Mutating a minibinder against prophage repressor CohE

The target is prophage repressor CohE from Escherichia coli: MKTIHDIRRSNARKLRDGVGGNSSFATMIDREPTQTSRFMGDGATKNIGDSMARHIEKCFDLPVGWLDQEHQTTNITKKPDVSITNKQITLVPVISWVQAGAWKEVGYSEVDLSTAETYPCPVPCGEMTYILRVIGDSMIDEYRPGDMIFVDPEVPACHGDDVIALMHDTGETTFKRLIEDGTQRYLKALNPNWPEPYIKINGNCSIIGTVIFSGKPRRYKIKA

The starting binder is: GEEDEEFLFPLYRLFQKTVRMIQRSPNKELKKLLNETLLKQAEAAAKGEDYDAEKFADEAYEKGQIKKKQKVLLKVGFNIFNYLFFKPSR

Predicted structure:
């Protein structure tokens, strides 16, 4: 019969293995390796008390009581089948600017995931998120050609967000900053040398996606 | 291989927070190198090749640009990232 202390030790050992060993685990919880080894090392004899259990949970950003519950275990010699639990997007495809223009309508039907360049999104994102490689210099110096931007078509754009817009007269997609001034909206090119830095939004275009990550968290303007 | 979902998800979430913290940093070079590391690791994985993404974390820590916890979390997250791009039949 497993006690709460057996459950805690087993869970702590799994967290240790997940971060690469006792030294890394001790680092994660602001303790010395000799202290952590005593309560969850392979020959551990010390129990994990309530205070330490709550501390471990806080350091690993786990719900209160998580350490006290049984969780699925795996065979020591066999890696389990596991998927990333971010239901919105596990892998985000790199697509072309042409594909972005119709992405909401055709989405993944335009992407062969067995051969596509894909990346996990480093921030929370929707299921229809895609990656574009920046082309041109309209958004320099915050974005440079070759930078990768994660674009979520399901995130409503607000003032100051960087967006992908579909221009109705040409069918082209464009990358600009959304500026809202009273009742009027504009697409702004960040390049100070851009010939037409502001385009008034008046039915001539549609915002089709919001940049949520590109070397910065969503809604920040500082760039690498 | 893959890890248990209940243990992998918390670690991946902490990795995401660490990436966001670096993105809020005024250090433009560090942010650019992180992005390049993620992209190169994914490119290598799509080809069935290895890429030493942990080197970024080690060098950033040695230069004092990140703390020890951040180094641990980046290394864990790069391993999770590698699982996502690894396709054994490729």
């Amino acid at each position: 019969m497993k006690t709460i202390h057996d459950i805690r030790r087993s869970n702590a050992r799994k967290l240790r293995d997940g971060v690469g060993g006792n030294s890394s685990f001790a680092t994660m919880i602001d303790r010395e390796p000799t202290q952590t080894s005593r309560f969850m090392g392979d020959g551990a004899t010390k129990n994990i008390g309530d205070s330490m259990a709550r501390h471990i949970e806080k350091c690993f950003d786990l719900p209160v009581g998580w350490l006290d519950q049984e969780h699925q275990t795996t065979n020591i010699t066999k890696k389990p089948d596991v998927s990333i639990t971010n239901k919105q997007i596990t892998l985000v495809p790199v697509i072309s600017w042409v594909q972005a223009g119709a992405w909401k309508e055709v989405g993944y039907s335009e992407v062969d995931l067995s051969t596509a360049e894909t990346y996990p999104c480093p921030v929370p994102c929707g299921e229809m998120t895609y990656i574009l490689r920046v082309i041109g210099d309209s958004m320099i110096d915050e974005y440079r050609p070759g930078d990768m931007i994660f674009v979520d078509p399901e995130v409503p754009a607000c003032h100051g967000d960087d967006v992908i817009a579909l221009m109705h007269d040409t069918g082209e997609t464009t990358f600009k900053r959304l500026i809202e001034d009273g009742t009027q909206r504009y697409l702004k090119a960040l390049n100070p040398n851009w010939p037409e830095p502001y385009i008034k939004i008046n039915g001539n275009c549609s915002i089709i996606g919001t940049v949520i990550f590109s070397g910065k968290p969503r809604r920040y303007k500082i760039k690498a | 291989g893959e890890e248990d979902e209940e243990f992998l998800f918390p670690l991946y979430r902490l990795f995401q927070k660490t990436v966001r913290m670096i993105q809020r940093s005024p250090n433009k070079e560090l942010k650019k190198l992180l992005n390049e590391t993620l992209l190169k690791q994914a490119e290598a994985a799509a080809k069935g090749e290895d890429y030493d993404a942990e080197k970024f974390a080690d060098e950033a820590y040695e230069k004092g640009q990140i703390k020890k916890k951040q180094k641990v979390l980046l290394k864990v997250g790069f391993n999770i990232f590698n699982y996502l791009f690894f396709k054994p039949s490729r």

Every structure and outcome here reflects how a prediction model sees the interface, not a laboratory measurement.

1. Q: What comes of mutating binder glutamine 23 to alanine, valine 72 to tryptophan, phenylalanine 81 to tryptophan and lysine 87 to glutamate? A: Predicted binding is far weaker, with no reliable placement. Val72 originally fits against target Ser24 and Met28, and Phe81 against target Pro120. Tryptophan may be too bulky at either site.

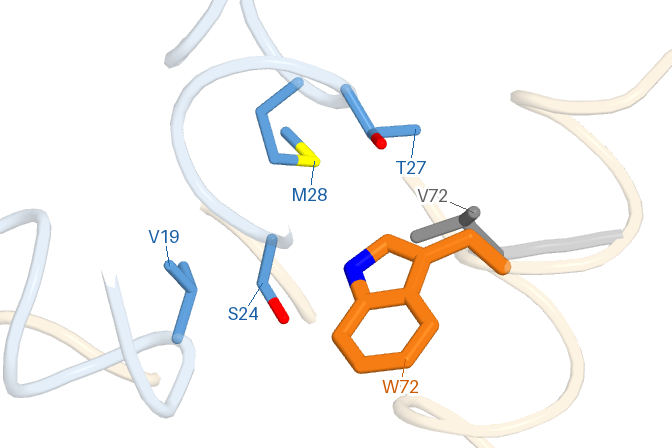
Valine 72 (gray) to tryptophan (orange), with target Val19, Ser24, Thr27 and Met28 in blue and the old binder overlaid on the new pose. Here and below, any dashes link polar atoms that lie close in one sampled model; the discussion ignores those that don't recur across predictions.

2. Q: What about binder proline 10 to tyrosine and proline 88 to leucine? A: The predicted loss is large. Pro10, in helix 1, originally touches target Leu62, while Pro88 has no lasting partner. The variant's placement is too uncertain to show a cause.

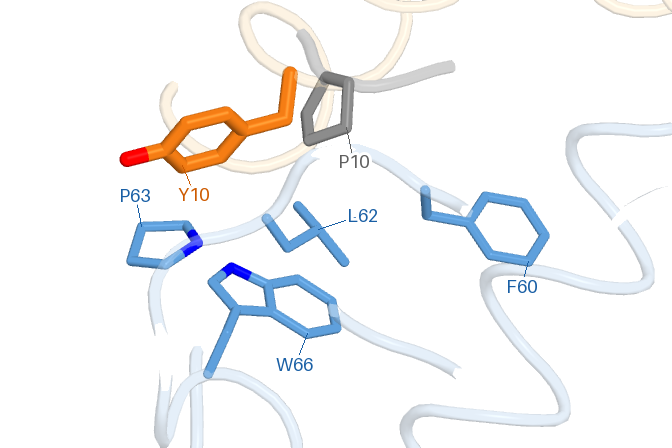
Proline 10 to tyrosine, near target Leu62 and Trp66.

3. Q: How does the binder fare with arginine 24 to valine, lysine 28 to tyrosine, phenylalanine 85 to threonine and arginine 90 to serine? A: Predicted binding is about unchanged, so the start remains the incumbent. In a different pose, position 85 trades target Tyr119 and Pro120 for Arg218 and a hydrogen bond to Lys79, while Tyr28 meets target Cys158, perhaps compensating.

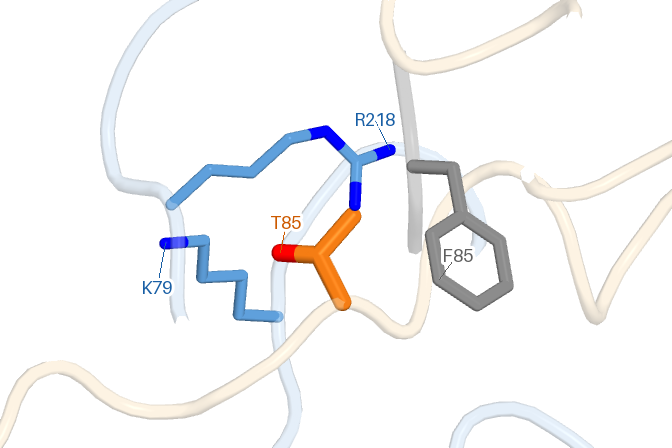
Phenylalanine 85 to threonine, overlaid near target Lys79 and Arg218.

4. Q: What follows from binder glutamate 2 to histidine, tyrosine 12 to methionine, lysine 69 to phenylalanine and leucine 73 to arginine? A: Predicted binding is probably weaker, and the pose is uncertain. Phenylalanine cannot keep Lys69's salt bridge to target Asp30, and arginine puts charge where Leu73 meets the target's hydrophobic Met28. Either could hurt.

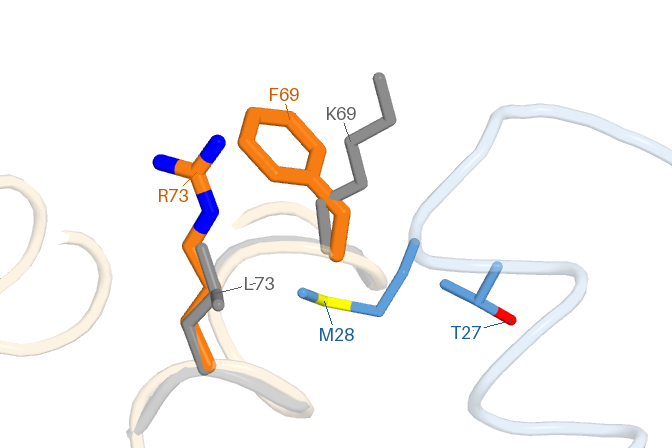
Lysine 69 to phenylalanine and leucine 73 to arginine, overlaid near target Thr27 and Met28.

5. Q: What about binder lysine 31 to leucine and lysine 68 to histidine? A: The pair is predicted to be tolerated, but is not kept. Although the pose differs, His68 in helix 4 preserves contact with target Thr27 and adds a hydrogen bond to it. Position 31 still has no regular partner.

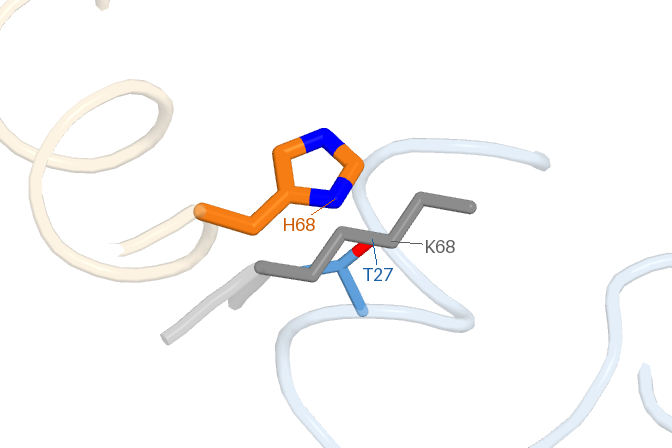
Lysine 68 to histidine, beside target Thr27.

6. Q: How do binder phenylalanine 7 to glutamate and glutamine 23 to leucine fare? A: Predicted binding stays about level, and the incumbent stands. Position 7 leaves target Lys14, Leu15, Trp66 and His71 to hydrogen-bond with Asn75, while Leu23 keeps target Phe213. A new salt bridge from binder Glu2 to target Lys87 may offset the lost aromatic packing.

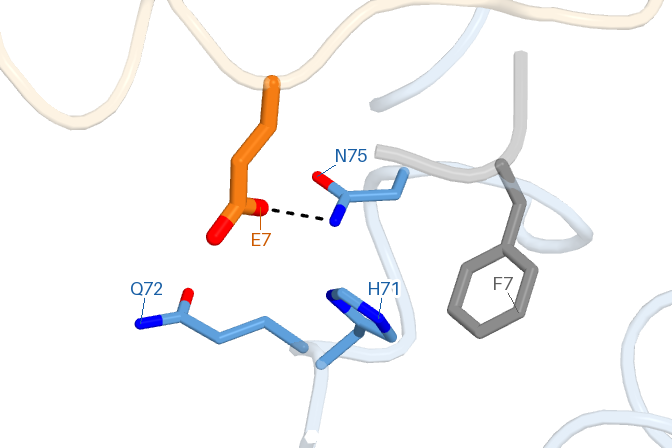
Phenylalanine 7 to glutamate, overlaid near target His71, Gln72 and Asn75.

7. Q: What comes of binder phenylalanine 9 to isoleucine and leucine 39 to serine? A: Predicted binding is far stronger, making this the incumbent. Unlike phenylalanine, Ile9 rests steadily against target Gln88 and Ile89. In helix 2, position 39 gives up target Met148 and only grazes Gly215. The binder shifts, and its Gln16 gains target Pro124 and a hydrogen bond to the Val123 backbone. Smaller side chains may permit better seating, though neither mutation is isolated.

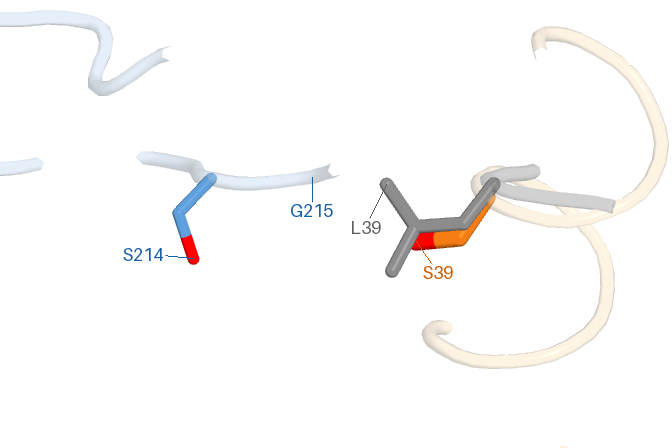
Leucine 39 to serine, overlaid near target Ser214 and Gly215.

8. Q: What about binder proline 10 to tyrosine with valine 72 to isoleucine? A: This is predicted to be very damaging. Tyr10 keeps target Leu62 and adds Ile76 and a hydrogen bond to Trp66, but position 72 loses target Met28. The binder sits differently, which may outweigh the added contacts.

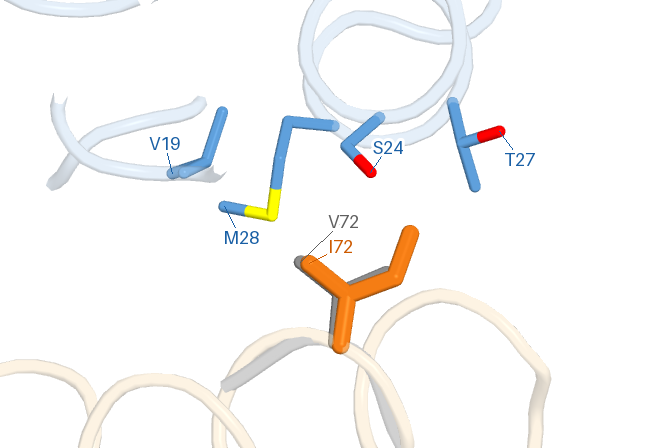
Valine 72 to isoleucine, overlaid near target Ser24, Thr27 and Met28.

9. Q: And binder proline 10 to tyrosine with lysine 55 to aspartate? A: Predicted binding is weaker. Tyr10 adds target Pro63, while position 55 in helix 3 remains without a stable partner. As the pose shifts, binder Glu6 and Phe7 lose target His71, a possible cost.

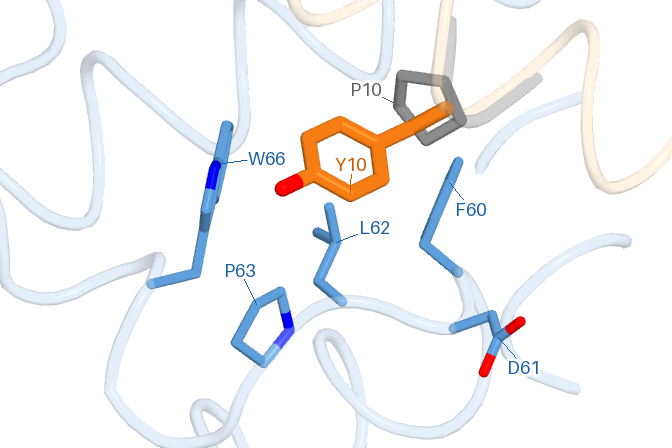
Proline 10 to tyrosine, near target Leu62, Pro63 and Trp66.

10. Q: What follows from binder leucine 33 to asparagine, asparagine 35 to threonine, valine 72 to isoleucine and proline 88 to leucine? A: There is a slight predicted gain, and all four carry forward. Ile72 exchanges target Met28 for Val19, Leu88 reaches target Leu91, and binder Lys69 regains its salt bridge to target Asp30. Positions 33 and 35 hardly engage, so the benefit may lie in helix 4.

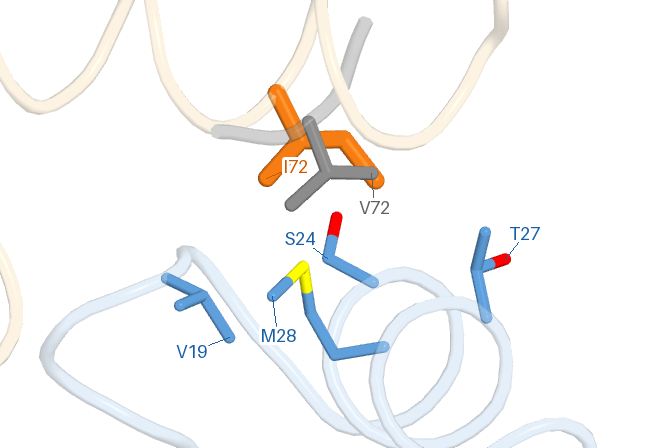
Valine 72 to isoleucine, near target Val19, Ser24, Thr27 and Met28.

11. Q: What about binder proline 10 to tyrosine with lysine 40 to leucine? A: The pair is predicted to be advantageous and joins the incumbent. Tyr10 extends from target Leu62 across Pro63 and Trp66 and hydrogen-bonds to target Lys87. Position 40, previously unengaged, meets target Arg219. Since Tyr10 also appears in earlier losses, the gain may depend on Leu40 or on the changed background.

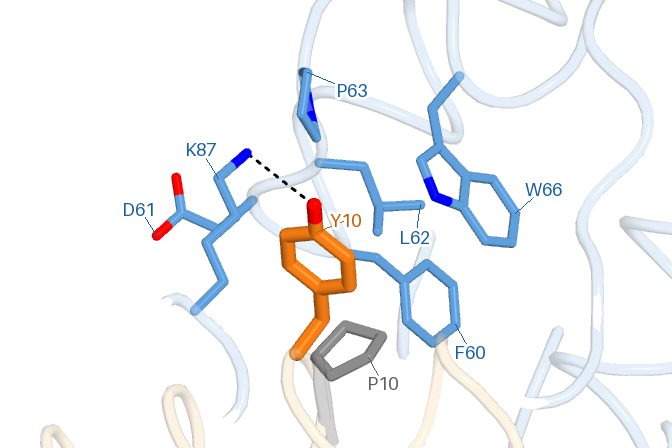
Proline 10 to tyrosine, near target Leu62, Pro63, Trp66 and Lys87.

12. Q: How does the binder fare with glutamine 23 to phenylalanine, lysine 69 to methionine, valine 76 to leucine and phenylalanine 85 to tyrosine? A: Predicted binding is much weaker, and no dependable pose emerges. Methionine cannot form the salt bridge to target Asp30, and the other, enlarged side chains might crowd target Phe213, Val19 and Tyr119.

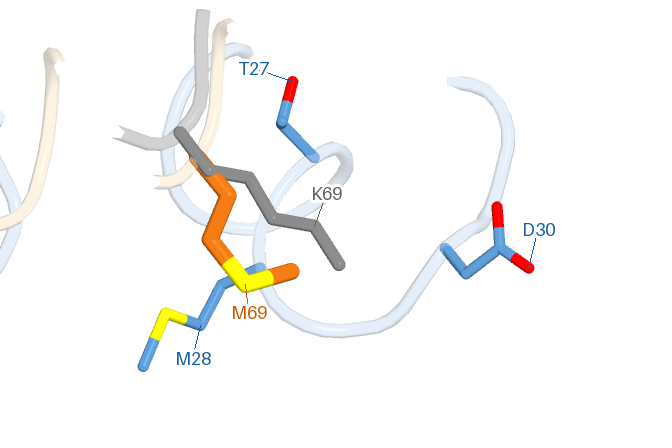
Lysine 69 to methionine, near target Thr27, Met28 and Asp30.

13. Q: What comes of binder isoleucine 9 to tyrosine, tyrosine 12 to threonine, leucine 38 to isoleucine and leucine 84 to methionine? A: A large predicted loss results. Positions 9 and 84 leave target Ile76, and position 38 leaves target Pro122. Binder residues 12 and 16 both lose hydrogen bonds to the target's Cys121 backbone, suggesting that helix 1 is less well anchored.

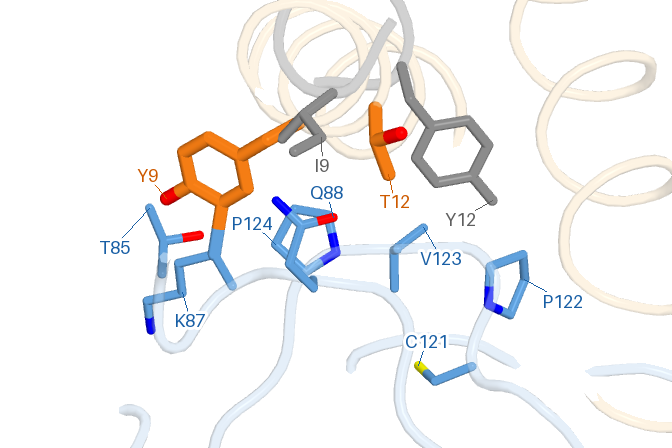
Isoleucine 9 to tyrosine and tyrosine 12 to threonine, near target Lys87 and Cys121 through Pro124.

14. Q: What about binder phenylalanine 7 to glutamine and arginine 20 to phenylalanine? A: They are predicted to be tolerated, leaving the incumbent in place. Gln7 only brushes target Lys14, Leu15 and Trp66, and position 20 moves from target Val123 to Pro124. New contacts near the binder's N-terminus may compensate.

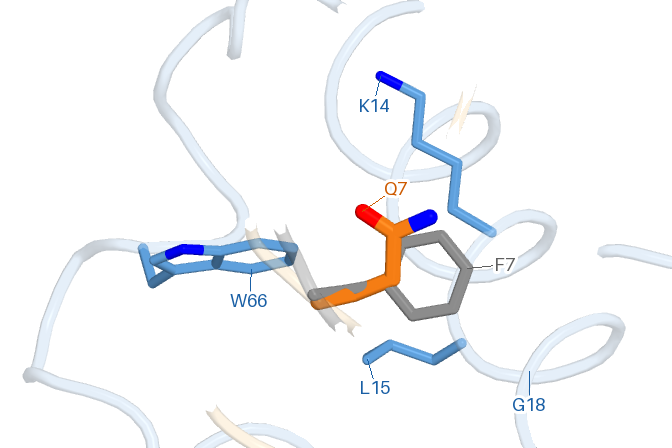
Phenylalanine 7 to glutamine, near target Lys14, Leu15, Gly18 and Trp66.

15. Q: How do binder isoleucine 80 to leucine and leucine 88 to lysine fare? A: Predicted binding hardly changes, and neither is kept. Position 88 swaps packing against target Thr77 and Leu91 for a hydrogen bond to the Ala116 backbone, possibly an even trade. Position 80 has no consistent contact either way.

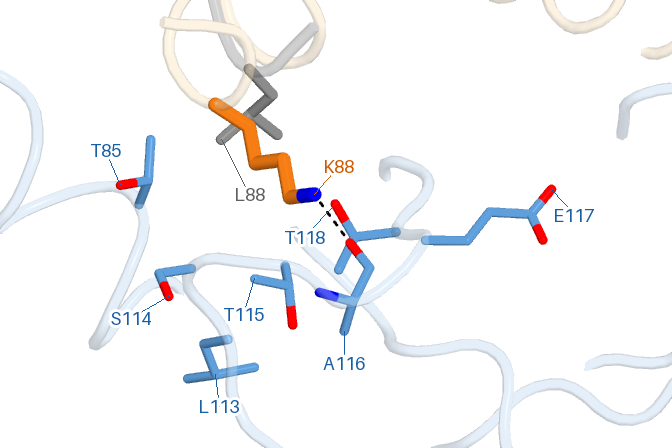
Leucine 88 to lysine, near target Thr115, Ala116 and Glu117.

16. Q: What follows from binder tyrosine 10 to glutamine and phenylalanine 85 to tryptophan? A: The result is a predicted loss. Gln10 retains only target Leu62, while Trp85 spreads from target Tyr119 to Pro120, Met148 and Phe150. That wider contact may not repay the loss of tyrosine's ring and hydrogen bond.

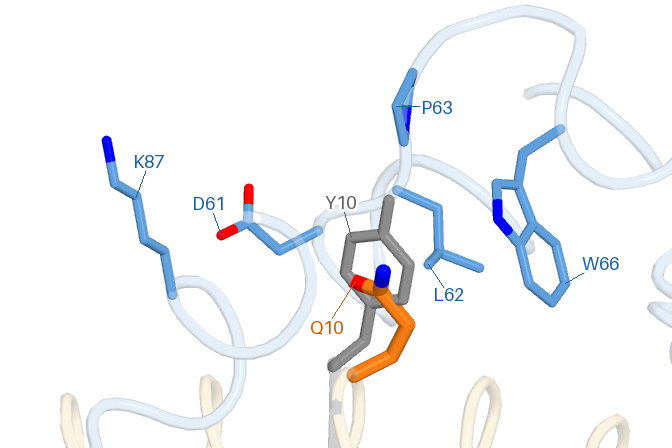
Tyrosine 10 to glutamine, near target Leu62, Pro63, Trp66 and Lys87.

17. Q: What about binder aspartate 4 to asparagine, leucine 8 to glutamine, tyrosine 10 to valine and isoleucine 72 to histidine? A: The set is predicted to be damaging. Positions 4 and 8 release target Ile76, Val10 misses target Pro63 and Lys87, and His72 loses target Val19 and Met28. Reduced hydrophobic packing is a plausible cause.

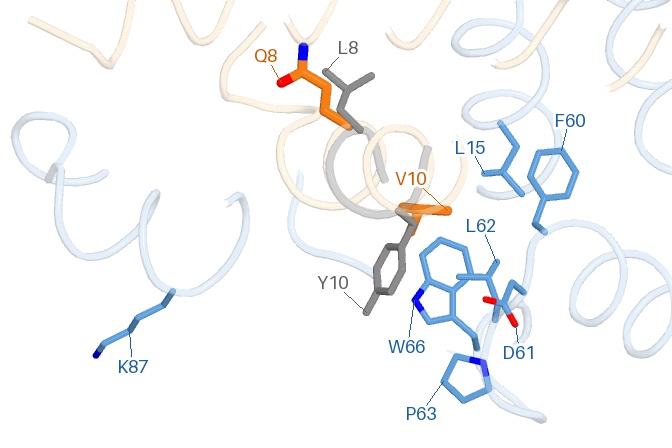
Tyrosine 10 to valine and leucine 8 to glutamine, with target Leu62, Pro63, Trp66 and Lys87.

18. Q: What comes of binder glutamate 36 to tryptophan and glutamate 43 to tyrosine? A: Predicted binding is far weaker, without a trustworthy pose. In the incumbent's helix 2, Glu43 lies against target Tyr220 and Glu36 has no regular partner. These contacts do not explain so large a loss.

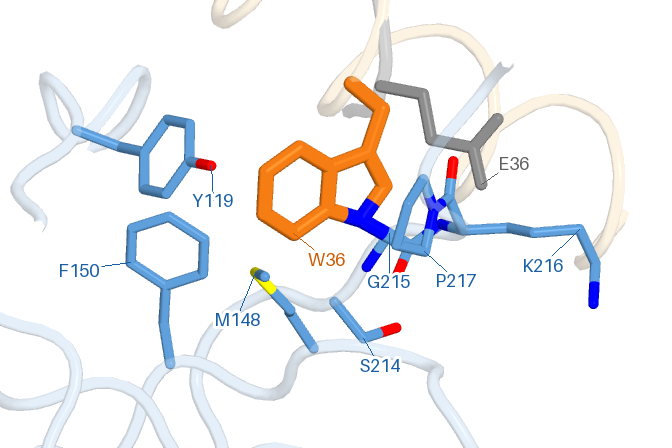
Glutamate 36 to tryptophan, overlaid near target Met148, Phe150 and Ser214 through Pro217.

The best design is variant 11, with far stronger predicted binding than the start and a moderately confident modelled interface: GEEDEEFLIYLYRLFQKTVRMIQRSPNKELKKNLTETLSLQAEAAAKGEDYDAEKFADEAYEKGQIKKKQKILLKVGFNIFNYLFFKLSR

It carries phenylalanine 9 to isoleucine, proline 10 to tyrosine, leucine 33 to asparagine, asparagine 35 to threonine, leucine 39 to serine, lysine 40 to leucine, valine 72 to isoleucine and proline 88 to leucine.

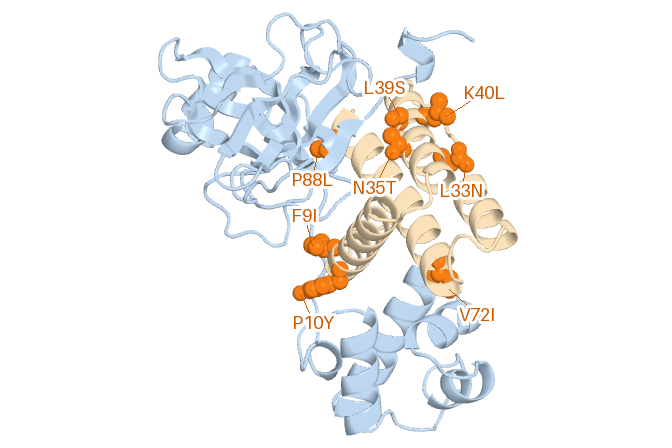
The final complex, with the target pale blue, the binder pale orange and mutated side chains as orange spheres.

The predictions favor a binder whose helix 1 combines packing with polar anchors: Ile9 against target Ile76 and Lys87, Leu11 and Leu14 against target Phe60, Lys17 paired with target Asp61, and Tyr12 and Gln16 hydrogen-bonded to the target's Cys121 backbone. Aromatic Tyr10 suits target Leu62, Pro63 and Trp66, but accompanies a gain only in the final combination. Position 7 can accept polar residues.

In helix 2, they favor small Ser39 by the target's Lys216 backbone and Leu40 by target Arg219. In helix 4, they favor positive Lys69 facing target Asp30, modest aliphatic side chains at 72, 73 and 76 over target Val19 and Met28, and phenylalanines at 81 and 85 by target Pro120 and Tyr119. They argue against uncharged residues at binder position 69, rings at 72, aromatics at 36 and 43 together, and disturbing the backbone hydrogen bonds. Because every variant combines mutations, these preferences remain inferences.